# Tuning an antibody Fv against an Acetobacter helix-turn-helix protein

The target is an Acetobacter protein containing a cro/C1-type helix-turn-helix domain, and the sequence here may represent just one domain of it.

Target: MTPDDIKTARQKAGLTQQESADMMRVHLRTWQKWEYGKREMSLGLLEMFLILSREPNVSNDHAADLERETE

The binder is an antibody Fv with a heavy chain (HC) and a light chain (LC).

Starting design: VH: QVQLVQSGAEVKKPGASVKVSCKASGYNVTLYATHWVRQAPGQGLEWIGKILEKYNIIHFNQKFEDRATLTVDRSTSTVYMELSSLRSEDTAVYYCAKAQYGYMAYWGQGTTVTVSS VL: DIQMTQSPSSLSASVGDRVTITCRTSGNINNELAWYQQKPGKAPKLLIYNANTLQDAVPSRFSGSGSGTDYTLTISSLQPEDFATYYCQHYELNPDTFGGGTKVEIK

The site is mostly helical, running from Lys7 to Tyr36 by way of a loop at Gly14–Thr16, with a further patch at Leu52–Pro56. Binder residues always carry HC or LC, and all others belong to the target. Numbering is sequential along each chain rather than following an antibody scheme.

Every structure and outcome here is a computed prediction, not a laboratory measurement. Each variant is built on and compared with the parent, the best design so far, and its mutations carry forward only if it becomes the new parent.

## 1. LC p.Asn31Gly and LC p.Glu32Asp

In CDR-L1, LC Asn31 grazes Lys7, while LC Glu32 rests against Lys7, forms a salt bridge with Arg10 and sits near the like-charged Glu35. Modeling suggests that these mutations cost the binder much of its affinity. No reliable pose emerges, so contacts cannot explain the loss or assign it to either mutation.

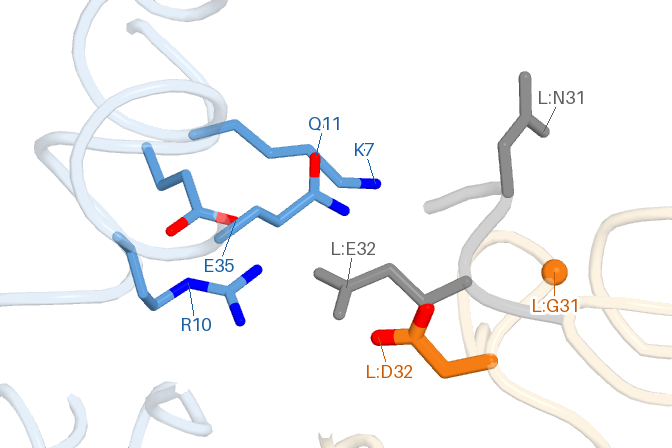
LC p.Asn31Gly and LC p.Glu32Asp near Lys7, Arg10, Gln11 and Glu35, with old side chains gray, new ones orange and target residues blue. Dashes in these pictures mark polar contacts in a single prediction; the text counts only contacts that most of the models share.

## 2. LC p.Asn31Pro and LC p.Glu92Asp

LC Asn31 brushes Lys7. LC Glu92, in CDR-L3, lies against Gln17 near Glu35, pairs backbones with Gln17, and also hydrogen-bonds to Gln17 and Tyr36. With both replaced, predicted affinity falls. The complex cannot be placed with confidence. Proline may constrain CDR-L1, or the shorter aspartate may miss its partners.

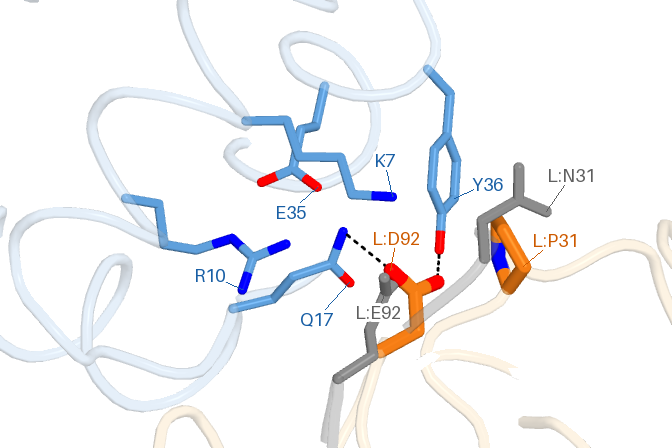
LC p.Asn31Pro and LC p.Glu92Asp with Lys7, Arg10, Gln17, Glu35 and Tyr36.

## 3. HC p.Asn28Gln and LC p.Asn94Lys

HC Asn28, in CDR-H1, has no consistent target contact, and LC Asn94, in CDR-L3, only skims Thr16, Gln18 and Glu19. With the pair in place, the binder is expected to bind about as well as before. Neither new residue engages the target steadily, which probably explains the indifference.

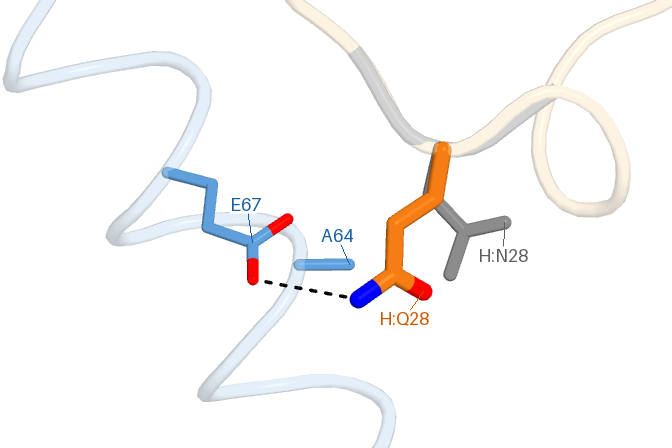
HC p.Asn28Gln with Ala64 and Glu67, the old binder laid onto the new pose.

## 4. HC p.Tyr55Trp and LC p.Leu93Arg

HC Tyr55, in CDR-H2, hydrogen-bonds to the backbones of Ala13 and Ser53 and nestles against Leu15, Met23, Ser53 and Pro56. LC Leu93 leans on Leu28. This variant is predicted to underperform the parent by a wide margin, and it yields no trustworthy pose. Arginine may be a poor neighbor for nonpolar Leu28, though the mutations are not separated.

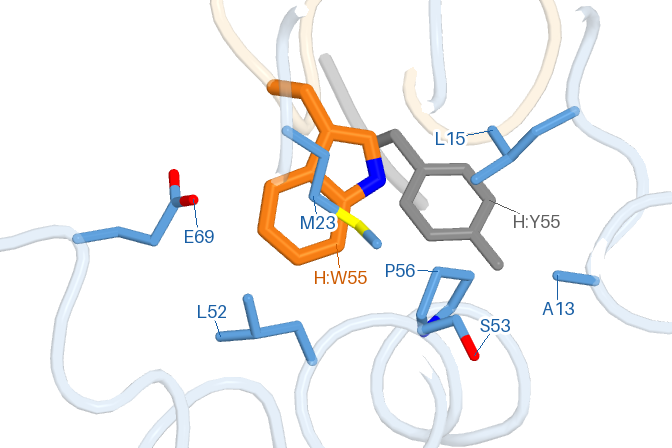
HC p.Tyr55Trp with Ala13, Leu15, Met23, Leu52, Ser53 and Pro56.

## 5. HC p.Ile57Ala and HC p.Tyr101Pro

HC Ile57 lies against Glu19, and HC Tyr101, in CDR-H3, against Gln11. The computed call is that binding is sharply down. The model settles on no dependable arrangement. Both mutations remove packing surface, and proline could also distort CDR-H3.

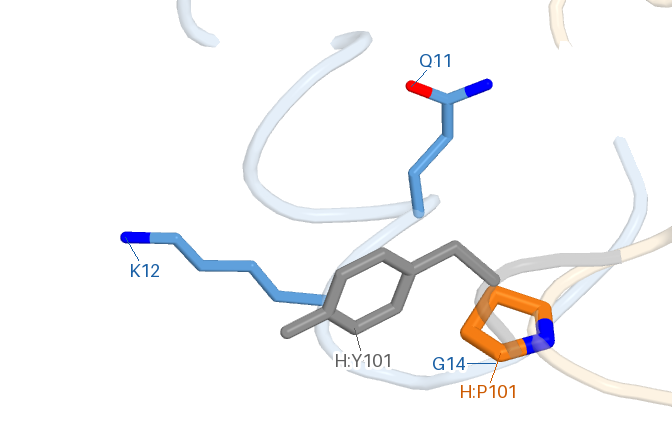
HC p.Tyr101Pro with Gln11, Lys12 and Gly14.

## 6. HC p.Tyr55His and LC p.Glu32Asp

HC Tyr55 bridges the Ala13 and Ser53 backbones, and LC Glu32 pairs with Arg10. Modeling suggests that the binder loses affinity upon these mutations. The pose is too uncertain to read, but the smaller, more polar histidine may fill the space by Leu15 and Met23 less well.

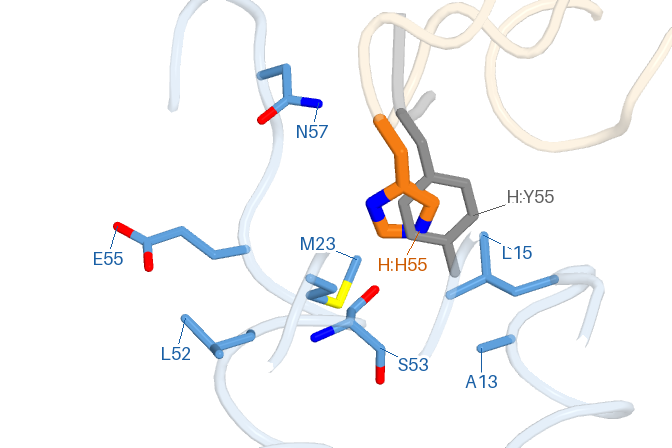
HC p.Tyr55His with Ala13, Leu15, Met23, Leu52 and Ser53.

## 7. HC p.Leu52Phe and HC p.Asn56Gly

In CDR-H2, HC Leu52 makes glancing contact with Gly14 and Leu15, as HC Asn56 does with Val58. Through these mutations, predicted affinity rises, and the variant becomes the parent.

HC Phe52 now settles onto Gly14, while HC Gly56 has no lasting contact. A flat ring suits the backbone exposed at a target glycine, and the binder's new glycine may ease a turn in its own loop. Either could contribute.

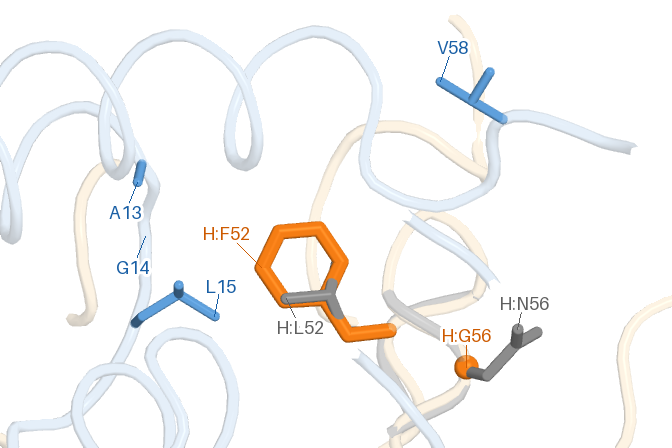
HC p.Leu52Phe and HC p.Asn56Gly with Ala13, Gly14, Leu15 and Val58.

## 8. HC p.Tyr101Leu and LC p.Asn30Gly

In the new parent, HC Tyr101 covers Gln11 and Lys12. LC Asn30 touches Lys7 and Tyr36 and hydrogen-bonds to Lys7 through its backbone. With both mutated, the binder is expected to bind much the same, so the parent stays.

HC Leu101 covers the same two residues, suggesting that a ring is unnecessary. LC Gly30 loses the packing but keeps the backbone bond, which needs no side chain.

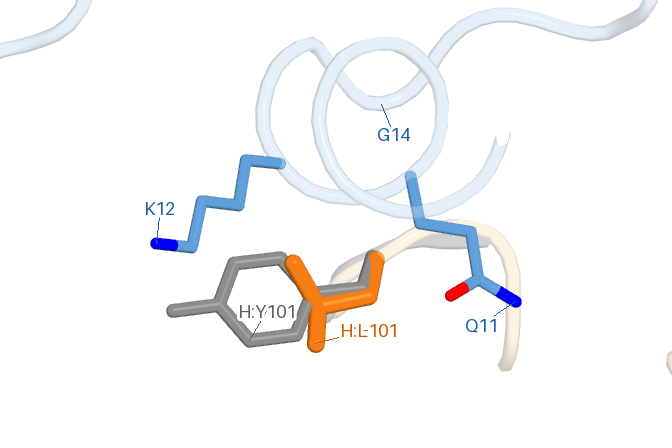
HC p.Tyr101Leu with Gln11, Lys12 and Gly14.

## 9. HC p.Tyr101Gly and LC p.Glu32Asp

HC Tyr101 rests on Gln11 and Lys12, and LC Glu32 on Lys7 and Gln11 while pairing with Arg10. With these mutations included, the binder is predicted to trail the parent.

HC Gly101 only grazes Gln11 and Gly14, and HC Tyr55 slips off Pro56. LC Asp32 forms salt bridges with Lys7 and Arg10 and a hydrogen bond with Gln11, and LC Glu92 also pairs with Arg10. The added polar contacts apparently cannot offset the lost packing.

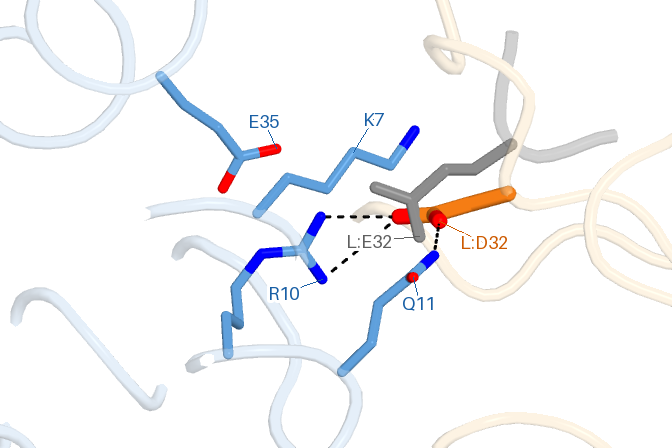
LC p.Glu32Asp with Lys7, Arg10, Gln11 and Glu35.

## 10. LC p.Asn50Val and LC p.Leu93Ile

LC Asn50, in CDR-L2, hydrogen-bonds to Gln11, and LC Leu93 now lies against Gln17. Here the model calls binding steeply down.

LC Val50 loses touch with the target, and LC Ile93 contacts Leu28 instead. HC Tyr101 also leaves Lys12, and LC Glu32 stops packing against Lys7 and Gln11. Valine's side chain cannot hydrogen-bond, which may loosen this patch, although the branched isoleucine could also shift the fit.

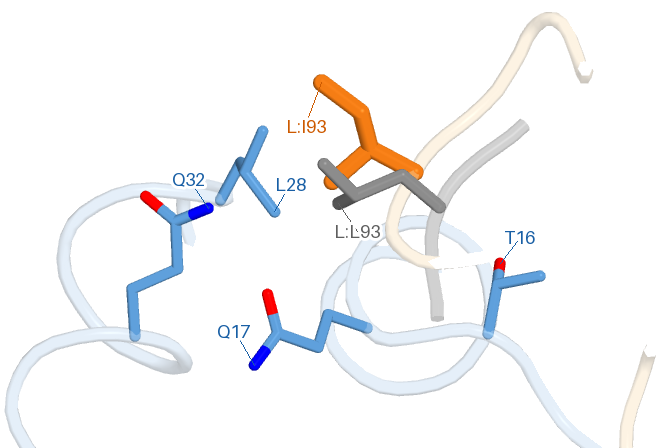
LC p.Leu93Ile with Thr16, Gln17, Leu28 and Gln32.

## 11. HC p.Tyr101Glu and LC p.Glu92Asn

HC Tyr101 sits over Gln11 and Lys12, while LC Glu92 holds Gln17 close to the negative Glu35. Modeling suggests that the binder gains affinity, and this variant becomes the parent.

HC Glu101 preserves the packing and brings an acid near Lys12. LC Asn92 gives up one hydrogen bond to Gln17 but keeps the backbone pairing and packing, without repelling Glu35. New hydrogen bonds join LC Asn30 to Glu35 and LC Glu32 to Gln11. LC Asn94 meets Glu19, while HC Tyr55 leaves Pro56 and LC Leu93 leaves Gln17. Better charge matching at either mutated position could explain the gain.

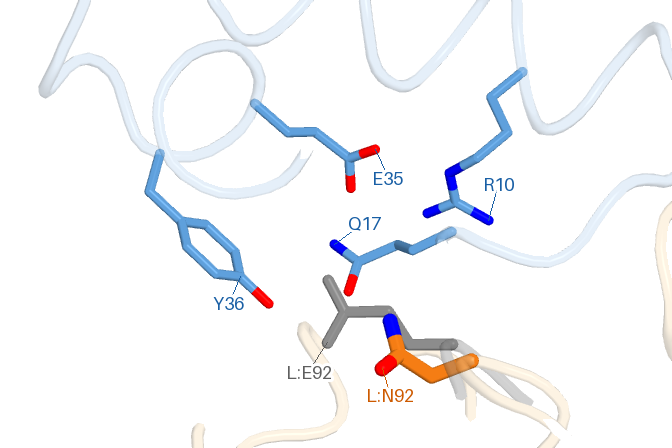
LC p.Glu92Asn with Arg10, Gln17, Glu35 and Tyr36.

## 12. HC p.Tyr55Trp and LC p.Glu32Asp

HC Tyr55 bonds to the Ala13 and Ser53 backbones beside Leu15 and Met23, and LC Glu32 engages Lys7, Arg10 and Gln11. With both replaced, predicted affinity holds steady, and the parent stays.

HC Trp55 loses the Ser53 bond but adds contact with Leu52, and LC Asp32 bridges to both Lys7 and Arg10. LC Asn28 reaches Tyr36 as LC Asn94 releases Glu19. Gains and losses seem to cancel. Tryptophan can fit here, which casts suspicion on LC Arg93 in variant 4, though the parents differ.

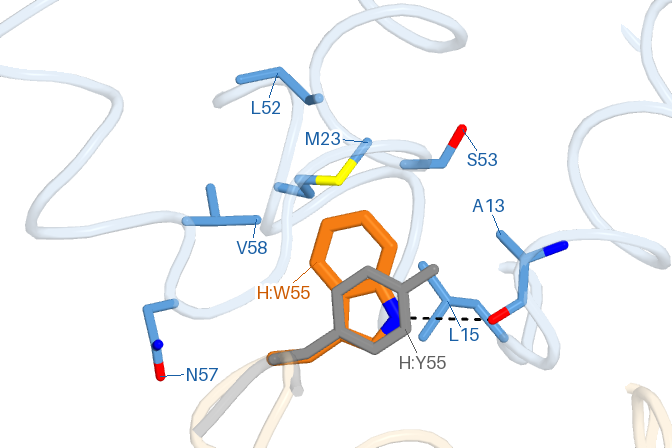
HC p.Tyr55Trp with Ala13, Leu15, Met23, Leu52 and Ser53.

## 13. HC p.Phe52Val and LC p.Asn92Ser

HC Phe52 covers Gly14 and Leu15, and LC Asn92 lies along Gln17. With these mutations in place, the binder is expected to bind less well.

HC Val52 no longer reaches the target, and LC Ser92 retains only the backbone bond. LC Asn94 loses its bond to Glu19, though HC Tyr55 regains Pro56 and LC Leu93 regains Gln17. Both replacements are probably too short to maintain the packing.

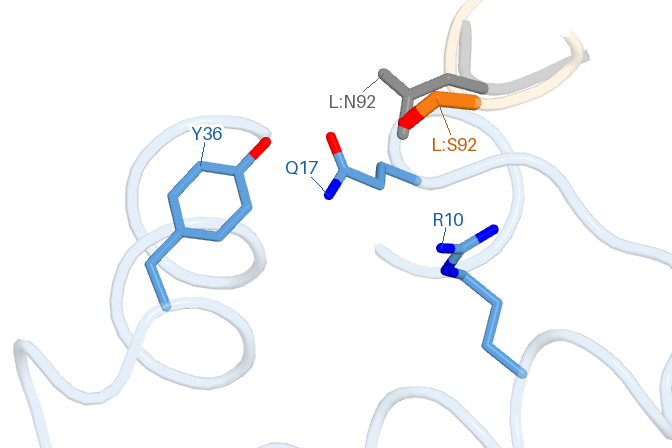
LC p.Asn92Ser with Arg10, Gln17 and Tyr36.

## 14. HC p.Phe52Leu and HC p.Tyr55Gly

HC Phe52 and HC Tyr55 together cover Gly14, Leu15 and Met23, with the tyrosine also bonding to Ala13 and Ser53. This variant is predicted to fall far behind the parent, and no credible pose is found. Since the starting design docks with HC Leu52, removal of the tyrosine ring is the likelier cause.

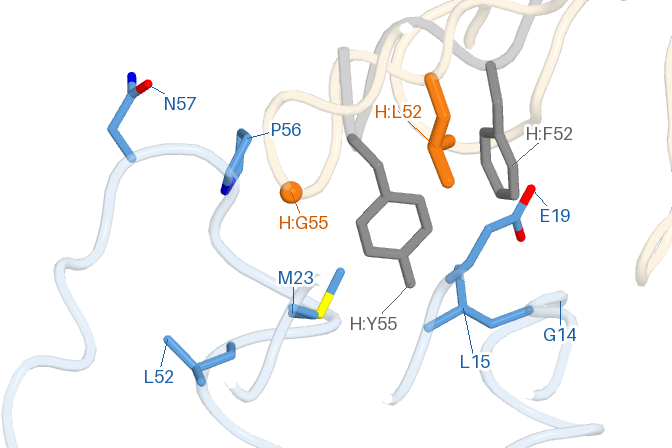
HC p.Phe52Leu and HC p.Tyr55Gly with Gly14, Leu15, Glu19, Met23, Leu52 and Pro56.

## 15. LC p.Glu32Asp and LC p.Asp96Leu

LC Glu32 touches Lys7, pairs with Arg10 and hydrogen-bonds to Gln11. LC Asp96, in CDR-L3, has no regular target partner. The computed call is that binding is up, making this the new parent.

LC Asp32 trades its Gln11 bond and packing for salt bridges to both Lys7 and Arg10, and LC Leu96 brushes Thr16. Packing shifts elsewhere, appearing at Pro56, Tyr36 and Gln11 and fading at Gly14, Lys7 and Thr16. LC Asp32 also occurs in variants predicted to be level or weaker, so its value may depend on context. Removing the LC Asp96 charge could matter, but that mutation is never tested alone.

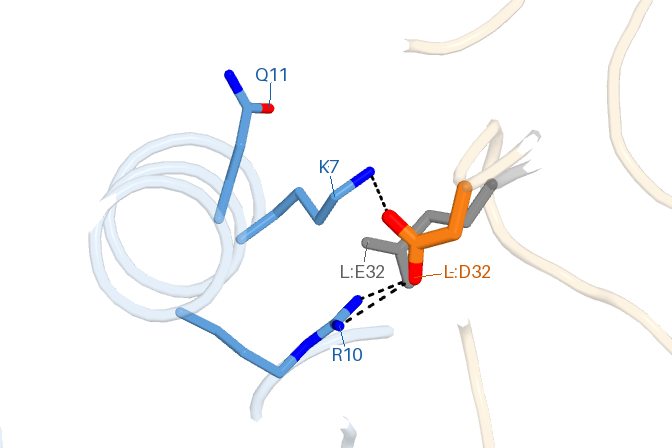
LC p.Glu32Asp with Lys7, Arg10 and Gln11.

## 16. LC p.Asn31Gly and LC p.Gln55Glu

LC Asn31 skims Lys7, and LC Gln55, in CDR-L2, makes no persistent contact. Modeling suggests that the binder retains its affinity, and the parent stays.

LC Gly31 grazes Gln11, and LC Glu55 remains unengaged. LC Asp32 swaps its Lys7 salt bridge for a Gln11 hydrogen bond, LC Asn30 exchanges its Lys7 bond for packing, and HC Phe52 leaves Leu15. Both mutated positions seem peripheral. The pair from variant 1 is tolerated in this background, a difference the contacts do not explain.

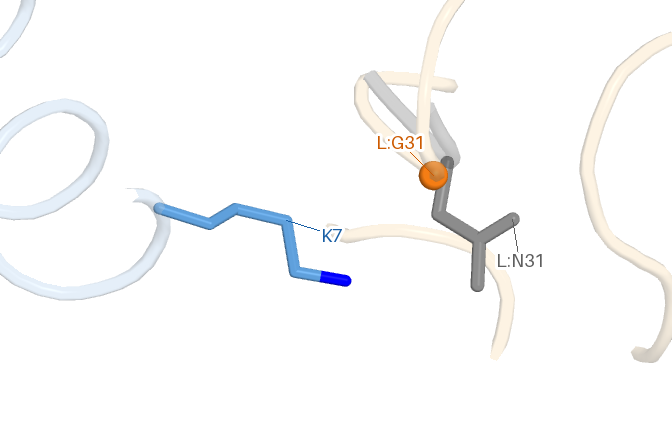
LC p.Asn31Gly with Lys7.

## The resulting design

The best design is variant 15, which has a confidently modeled interface and is predicted to bind far better than the start. It carries HC p.Leu52Phe, HC p.Asn56Gly, HC p.Tyr101Glu, LC p.Glu32Asp, LC p.Glu92Asn and LC p.Asp96Leu.

Final design: VH: QVQLVQSGAEVKKPGASVKVSCKASGYNVTLYATHWVRQAPGQGLEWIGKIFEKYGIIHFNQKFEDRATLTVDRSTSTVYMELSSLRSEDTAVYYCAKAQEGYMAYWGQGTTVTVSS VL: DIQMTQSPSSLSASVGDRVTITCRTSGNINNDLAWYQQKPGKAPKLLIYNANTLQDAVPSRFSGSGSGTDYTLTISSLQPEDFATYYCQHYNLNPLTFGGGTKVEIK

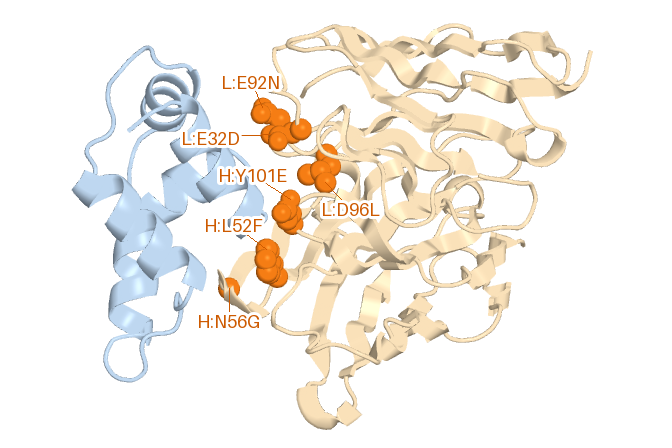
The whole final complex, with the target pale blue, the binder pale orange and side chains that differ from the start as orange spheres.

## What this target wants from a binder

The predictions favor large aromatics in CDR-H2: phenylalanine at HC 52 against the Gly14–Leu15 loop, and tyrosine, or possibly tryptophan, at HC 55 against Leu15 and Met23. Around them, HC Lys54 bonds to the Ser53 backbone, and HC Lys50, HC Ile57 and HC His59 hold Glu19.

The basic patch suits acids. LC Asp32 pairs with Lys7 and Arg10, and in the final model HC Glu101 pairs with Lys12 and hydrogen-bonds to Gln11. HC 101 appears to need enough side chain to pack, aromatic or not. Near Glu35, the predictions favor neutral asparagine at LC 92, keeping the backbone bond to Gln17. They also support keeping LC Asn50 by Gln11 and LC Leu93 by Leu28.

They discourage shrinking HC 52, HC 55, HC 57 or LC 92, placing glycine at HC 101, introducing proline at HC 101 or LC 31, and putting valine at LC 50 or arginine or isoleucine at LC 93. Because every variant pairs two mutations, these preferences remain inferences.